# Fitting a nanobody to HpaA

The starting design is a nanobody that sits against the 4-hydroxyphenylacetate catabolism regulatory protein HpaA from Flavobacteriaceae, using its framework as well as its CDR loops. Every structure and binding outcome here is computed rather than measured.

The target, possibly a single domain of HpaA: MNIPFFDLKPNNIQLLKPIFENLIEESKLNDNLGEKSIVSGVNYLLLHLTRMANDLKKNIKPKPTTTLEFSKLVGTTISQNLTVKDYADQLHLTVEKLNELCKENYGQNPKNIILEKKITEAKRLLYFTDLSIKEIAFQLGFEDSSYFSRIFKLKTNLSPSDFKSTR

The starting nanobody: QVQLQESGGGLVQAGGSLRLSCTTSGFTSSIEAISWFRQAPGEEREFVGRINVRSGSTRYADSVKGRFTISRDNAKNTFYLQMNSLKTEDTAVYYCAAMDIRILDVYWGQGTQVTVSS

In silico complex, binder last:
Amino acid sequence: MNIPFFDLKPNNIQLLKPIFENLIEESKLNDNLGEKSIVSGVNYLLLHLTRMANDLKKNIKPKPTTTLEFSKLVGTTISQNLTVKDYADQLHLTVEKLNELCKENYGQNPKNIILEKKITEAKRLLYFTDLSIKEIAFQLGFEDSSYFSRIFKLKTNLSPSDFKSTR
Amino acid sequence: QVQLQESGGGLVQAGGSLRLSCTTSGFTSSIEAISWFRQAPGEEREFVGRINVRSGSTRYADSVKGRFTISRDNAKNTFYLQMNSLKTEDTAVYYCAAMDIRILDVYWGQGTQVTVSS
């Protein structure tokens, strides 16, 4: 996962703010130690940012762990056309428990979450590939392209054809 | 925050010409294309044309090919829709939309009314 930016927590701000403040004050000194101090301080800052990025990879939240696992699993397997039961089985949950967790944490049932991710993938396929509307509908597990087109338009306010035309 | 403002709409006689402007603000490098759509009363919104922000390439709906042209003014972040040989069927609210490739979605303007009288 490439994260070009962070959401800073209060303790991250407590660590980073003094480093920046010290670099600013050091830059004002204009002595021969100032240049070396700035280089050392920038390296220190970069190491702290690297540590914070690694912590983000370890601490995947803001959602309870199980629903985050579901969302991640759907995203990586969207082209496999897995059912809600397939996902529940992989997460070692009943379908009923998965429904409960998704409602509590997302306000939606798992089928709607899967559908939303299918629409997101459809946008990507429409924009970045030359697949036809029928091919995209089939690849994403829709029974026919007419149903896909209606759902896509409902979710995005554009037909698949019109979305592709903005490319 | 990206914002779009259409202008230049109005009343025009059939066979006449009109130029619409779409002024953008809060423009970011993730904006890939500017499109024009139109919506007549009681109808669904219809694609009119689009210009790629980087290449300048254009594409048009069949109903307007040869009559409408999209262009831009890079210095002013403004895009134009030149409408020639207007027909009464062209009467609609015209919208510009900016495609943001980072989110794969569009930002919409508020629209400008074009009325073509016979």

Numbering runs sequentially along each chain and follows no antibody scheme. In the nanobody's CDR3, M99, I101 and L104 gather around target Y127, and D105 forms a salt bridge with target K123. In CDR2, R50 and R59 hydrogen-bond to the backbone at the target's C-terminal end. Framework residues F37, F47 and W108 cover a patch that includes target L158 and S165, while framework E44 pairs with target K153.

## The loops around target Y127

What happens to binding with E32D in CDR1 plus L104V and D105E in CDR3? It is predicted to fall sharply, so the starting design remains the current lead. In that design, binder E32 grazes target Y127 and binder D105 pairs with target K123. Binder L104 lies against target K123, R124, Y127 and F128, with a backbone hydrogen bond to that lysine. Each edit preserves chemical character while changing reach, yet the candidate has no reliable pose, and no single edit can be blamed.

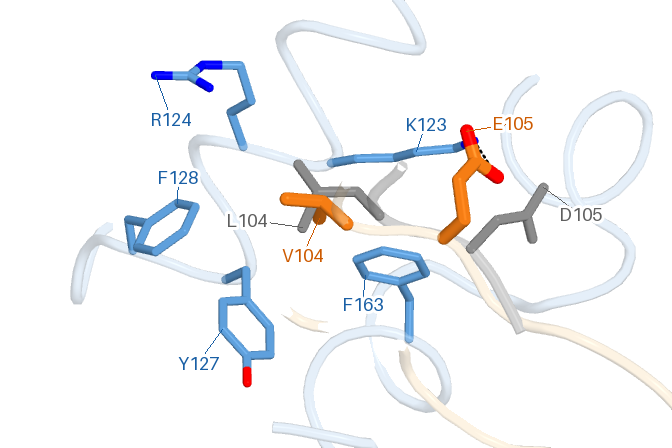
L104V and D105E near target K123, R124, Y127 and F128, with old side chains gray, new ones orange and target residues blue. In every panel, a dashed line is a polar contact in that particular model; the description keeps to bonds found in a majority of the models.

Should N52K, in CDR2, go into affinity maturation? Yes; it is predicted to boost binding, and this candidate becomes the current lead. The asparagine makes no lasting contact, whereas the lysine brushes target Y127 and R167. Its greater length or positive charge may help, but such light contacts do not fully explain the gain.

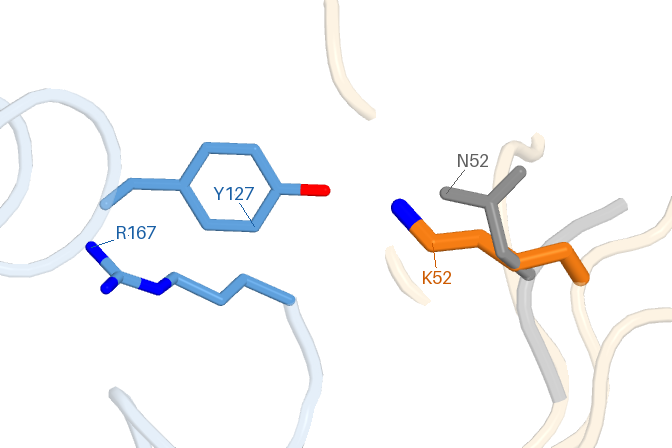
N52K beside target Y127 and R167.

Do E32Y, R59L and L104F, spread over the three loops, weaken or strengthen binding? They greatly weaken it in the prediction and are left behind. In the current lead, binder E32 now hydrogen-bonds to target Y127, and binder R59 to the backbone of target S165 and R167. A leucine side chain cannot supply the arginine's bonds, and the new rings may crowd target Y127. With no trustworthy pose, both explanations remain guesses.

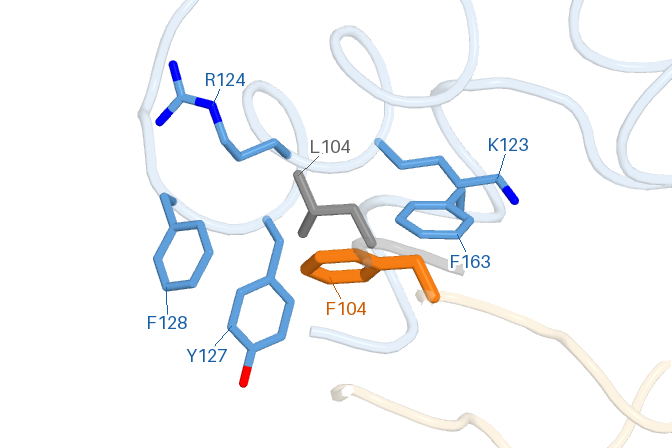
L104F among target K123, R124, Y127 and F128.

What does L104V alone do to binding? Predicted binding stays about level, so the current lead keeps its leucine. The shorter valine still meets target K123, Y127 and F128, but loses contact with target R124 and the backbone hydrogen bond to target K123. Meanwhile, binder E44 gains packing against target K153, and binder D105 against target K123, which may compensate.

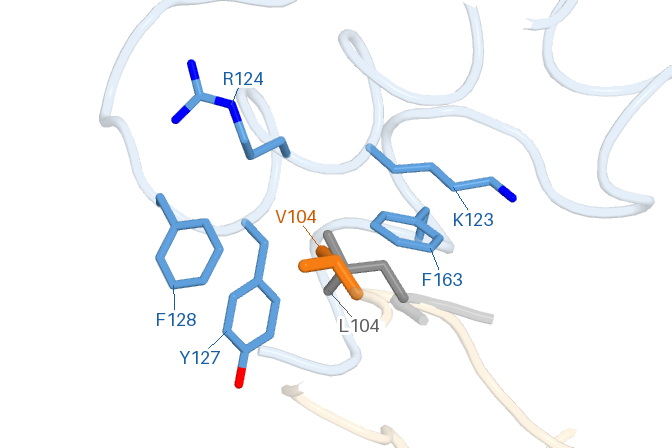
L104V among target K123, R124, Y127 and F128.

## The target's C-terminal end and the neighbouring helix

Is R50E, in CDR2, worth taking forward? No; it is expected to undermine binding severely. Binder R50 donates a hydrogen bond to the backbone of target R167, and the candidate cannot be placed with confidence. Glutamate reverses the charge and offers only acceptors, probably a poor match for backbone oxygens.

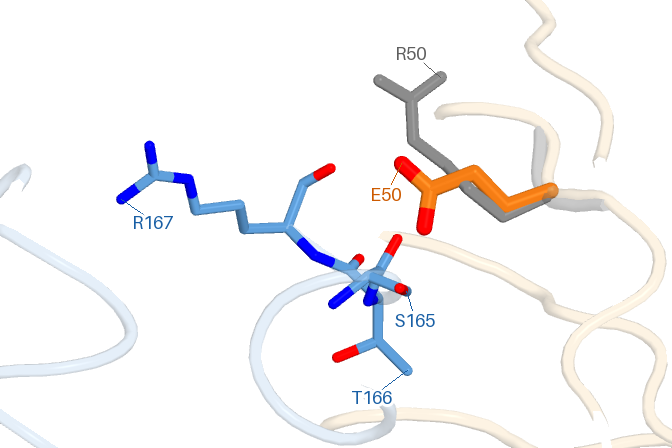
R50E near target S165, T166 and R167, with the candidate laid onto the earlier design's pose.

Does combining E32W and S35N in CDR1 with I101M in CDR3 loosen or tighten binding? Modelled binding loosens greatly, and the current lead stands. Beforehand, binder E32 and I101 both rest on target Y127, while binder S35 skims target T166. Afterwards, no dependable pose emerges. The bulkier or longer replacements may fit badly, though their effects cannot be separated.

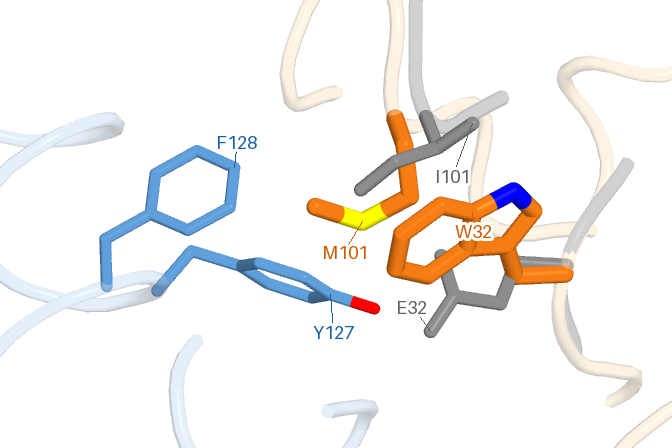
I101M and E32W near target Y127 and F128, with the candidate laid onto the earlier design's pose.

How does binding respond to S35T? It is predicted to hold roughly steady, and the serine stays. Threonine keeps the hydroxyl and adds a methyl group, turning a glancing touch on target T166 into real packing. A closer contact does not necessarily make a better design.

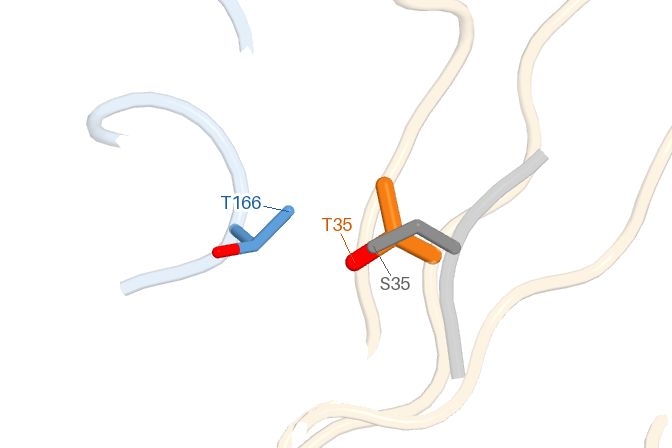
S35T beside target T166.

Should S35G, L104T and D105T advance together? No; computed binding drops steeply, and the pose becomes uncertain. Glycine removes the small side chain beside target T166. Threonine at binder position 104 brings a hydroxyl to where leucine meets the rings of target Y127 and F128, and at 105 it removes the charge that pairs with target K123. Any of these could contribute.

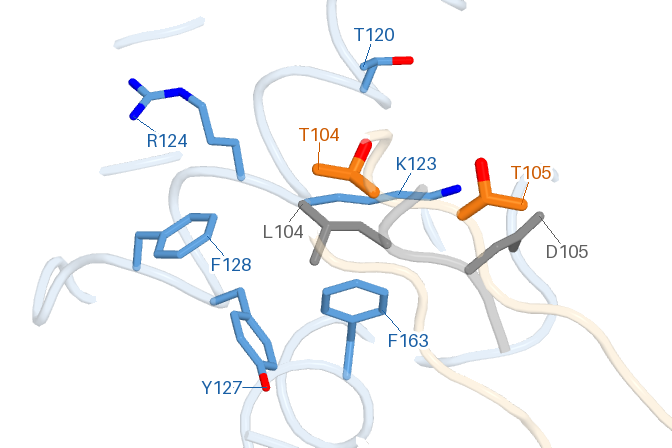
L104T and D105T near target T120, K123, R124, Y127 and F128.

Does R59D, in CDR2, weaken or strengthen binding? It is predicted to weaken it greatly, so the arginine is kept. Binder R59 lies against target S165 and hydrogen-bonds to the backbone of target S165 and R167. With aspartate, no convincing pose remains. A short, negative side chain presumably lacks both the reach and the donors for this site.

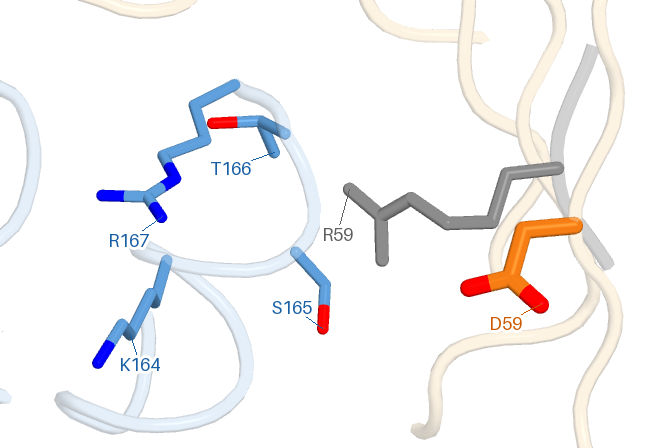
R59D near target K164, S165, T166 and R167.

What becomes of binding with E32L, S35Q and R50Y? It falls far in the prediction, and none of them is kept. Leucine cannot reproduce the glutamate's hydrogen bond to target Y127, glutamine adds bulk beside target T166, and tyrosine replaces the arginine that holds the backbone of target R167. The candidate has no settled pose, and which edit matters most is unclear.

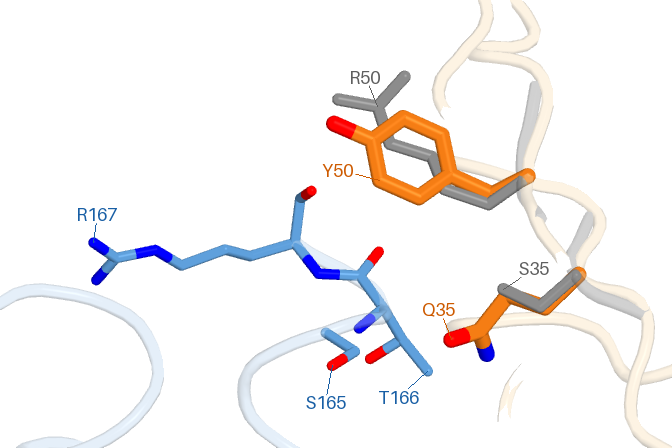
R50Y and S35Q near target S165, T166 and R167, with the candidate laid onto the earlier design's pose.

## Nonpolar contacts along CDR3

Do S35F, I101V and L104I belong in affinity maturation? Not as a set; they are expected to harm binding badly. Phenylalanine puts a large ring where serine just reaches target T166, while the CDR3 edits trim or reshape side chains resting on target Y127. Crowding by the ring is plausible, but nothing isolates it, and the pose is too doubtful to interpret.

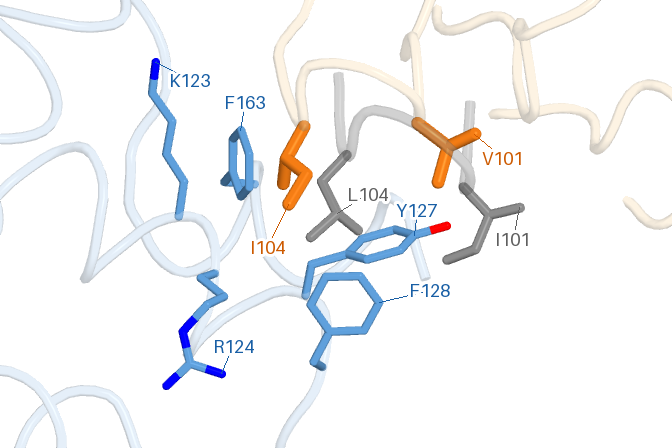
L104I and I101V near target K123, R124, Y127 and F128.

Does V106L, in CDR3, make binding weaker or stronger? Stronger, by prediction, and the edit joins N52K in the current lead. Oddly, valine sits against target L158, whereas the larger leucine only grazes it. Elsewhere, binder E44 gains packing against target K153, and binder F37 loses contact with target D162. The interface may have shifted a little, but these contacts do not clearly explain the gain.

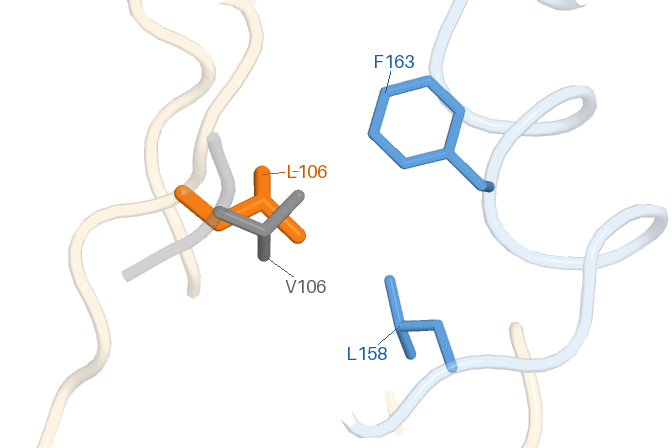
V106L near target L158 and F163.

## CDR2 beside target T166 and R167

What happens to binding in the R50G candidate? It is predicted to go down, so the arginine stays. In the current lead, binder R50 both rests on target T166 and hydrogen-bonds to the backbone of target R167. Glycine has no side chain for either job. Binder L106 picks up contact with target T166, apparently too little to compensate.

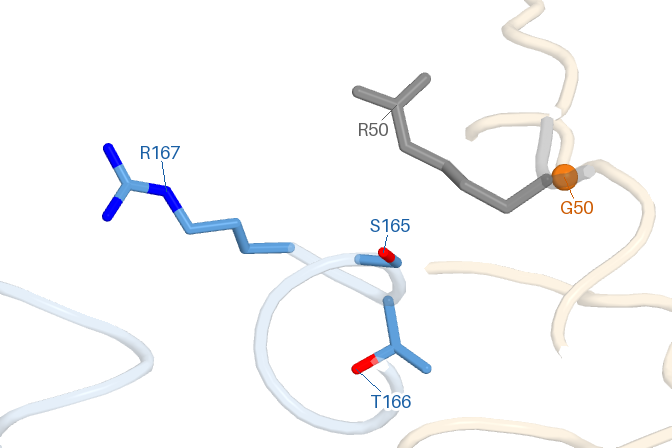
R50G near target S165, T166 and R167.

Should R50K be carried forward? No; predicted binding suffers greatly. Lysine keeps the positive charge and the backbone hydrogen bond, but packs against target R167 instead of T166. Binder E32 also loses its packing against target Y127, while binder L106 gains contact with target T166. Charge alone seems insufficient, so arginine's flat, branched tip may matter. The contacts do not explain why lysine fares worse than glycine.

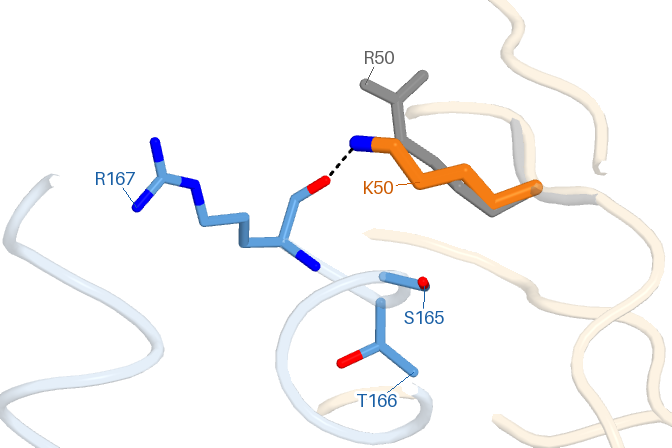
R50K near target S165, T166 and R167, with the old binder laid onto the new pose.

## CDR1 and CDR3 against the target's helices

Do E32D in CDR1 and R102L and L104V in CDR3 weaken or strengthen binding? They are predicted to strengthen it, and all three enter the current lead. Binder R102 has no steady partner, but leucine there settles against target K17, F20 and E21, where an aromatic ring and the carbon stems of charged side chains can suit a nonpolar residue. Binder D32 keeps the hydrogen bond to target Y127 without the packing. Binder V104 retains contact with target K123, R124 and F128, losing target Y127 and the backbone hydrogen bond, while binder D105 gains packing against target K123. Since L104V alone makes little difference in an earlier lead, R102L is a plausible contributor, but no candidate isolates it.

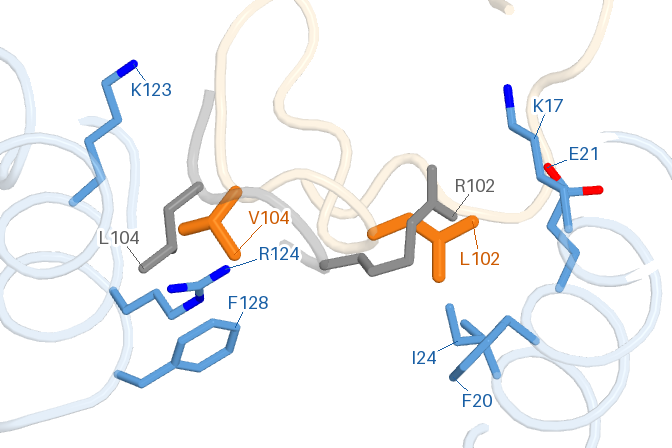
L104V and R102L near target K17, F20, E21, K123, R124 and F128, with the old binder laid onto the new pose.

## The interface as a whole

The best design overall carries E32D, N52K, R102L, L104V and V106L. Its predicted binding is far better than the start's, and its modelled interface is moderately confident.

Its sequence: QVQLQESGGGLVQAGGSLRLSCTTSGFTSSIDAISWFRQAPGEEREFVGRIKVRSGSTRYADSVKGRFTISRDNAKNTFYLQMNSLKTEDTAVYYCAAMDILIVDLYWGQGTQVTVSS

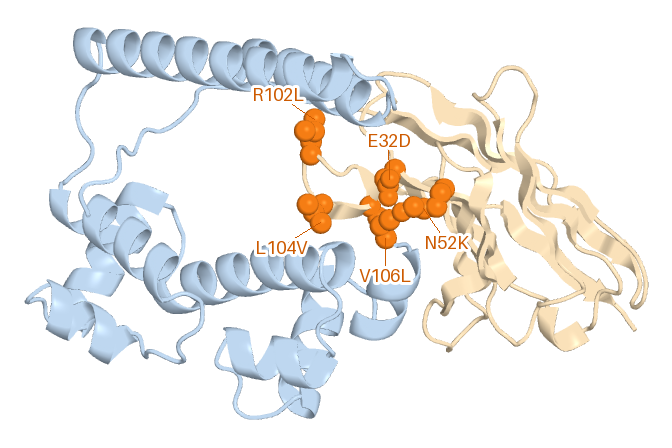
The whole final complex, with the target pale blue, the binder pale orange and side chains that differ from the start as orange spheres.

At the target's C-terminal end, the predictions favor arginines at binder positions 50 and 59, donating hydrogen bonds to the backbone. Around target Y127 and F128, they favor nonpolar side chains at binder positions 99, 101 and 104, with leucine or valine serving at 104. Acidic residues flank these, binder 32 hydrogen-bonding to target Y127 and binder 105 pairing with target K123, though neither is edited alone.

Lysine at binder position 52 and leucine at 106 each improve predicted binding despite light contacts. Leucine at 102, reaching target F20, is favored as part of a combination. Binder S29 and R54 meet target K28, and framework F37, E44, F47 and W108 complete the interface, all untested by edits.

The predictions argue against replacing binder R50, even with lysine, and against aspartate at binder position 59. Serine or threonine suits binder position 35. Larger residues there, and aromatic or nonpolar ones at 32, appear only in combinations that fare badly, so they are best treated with caution.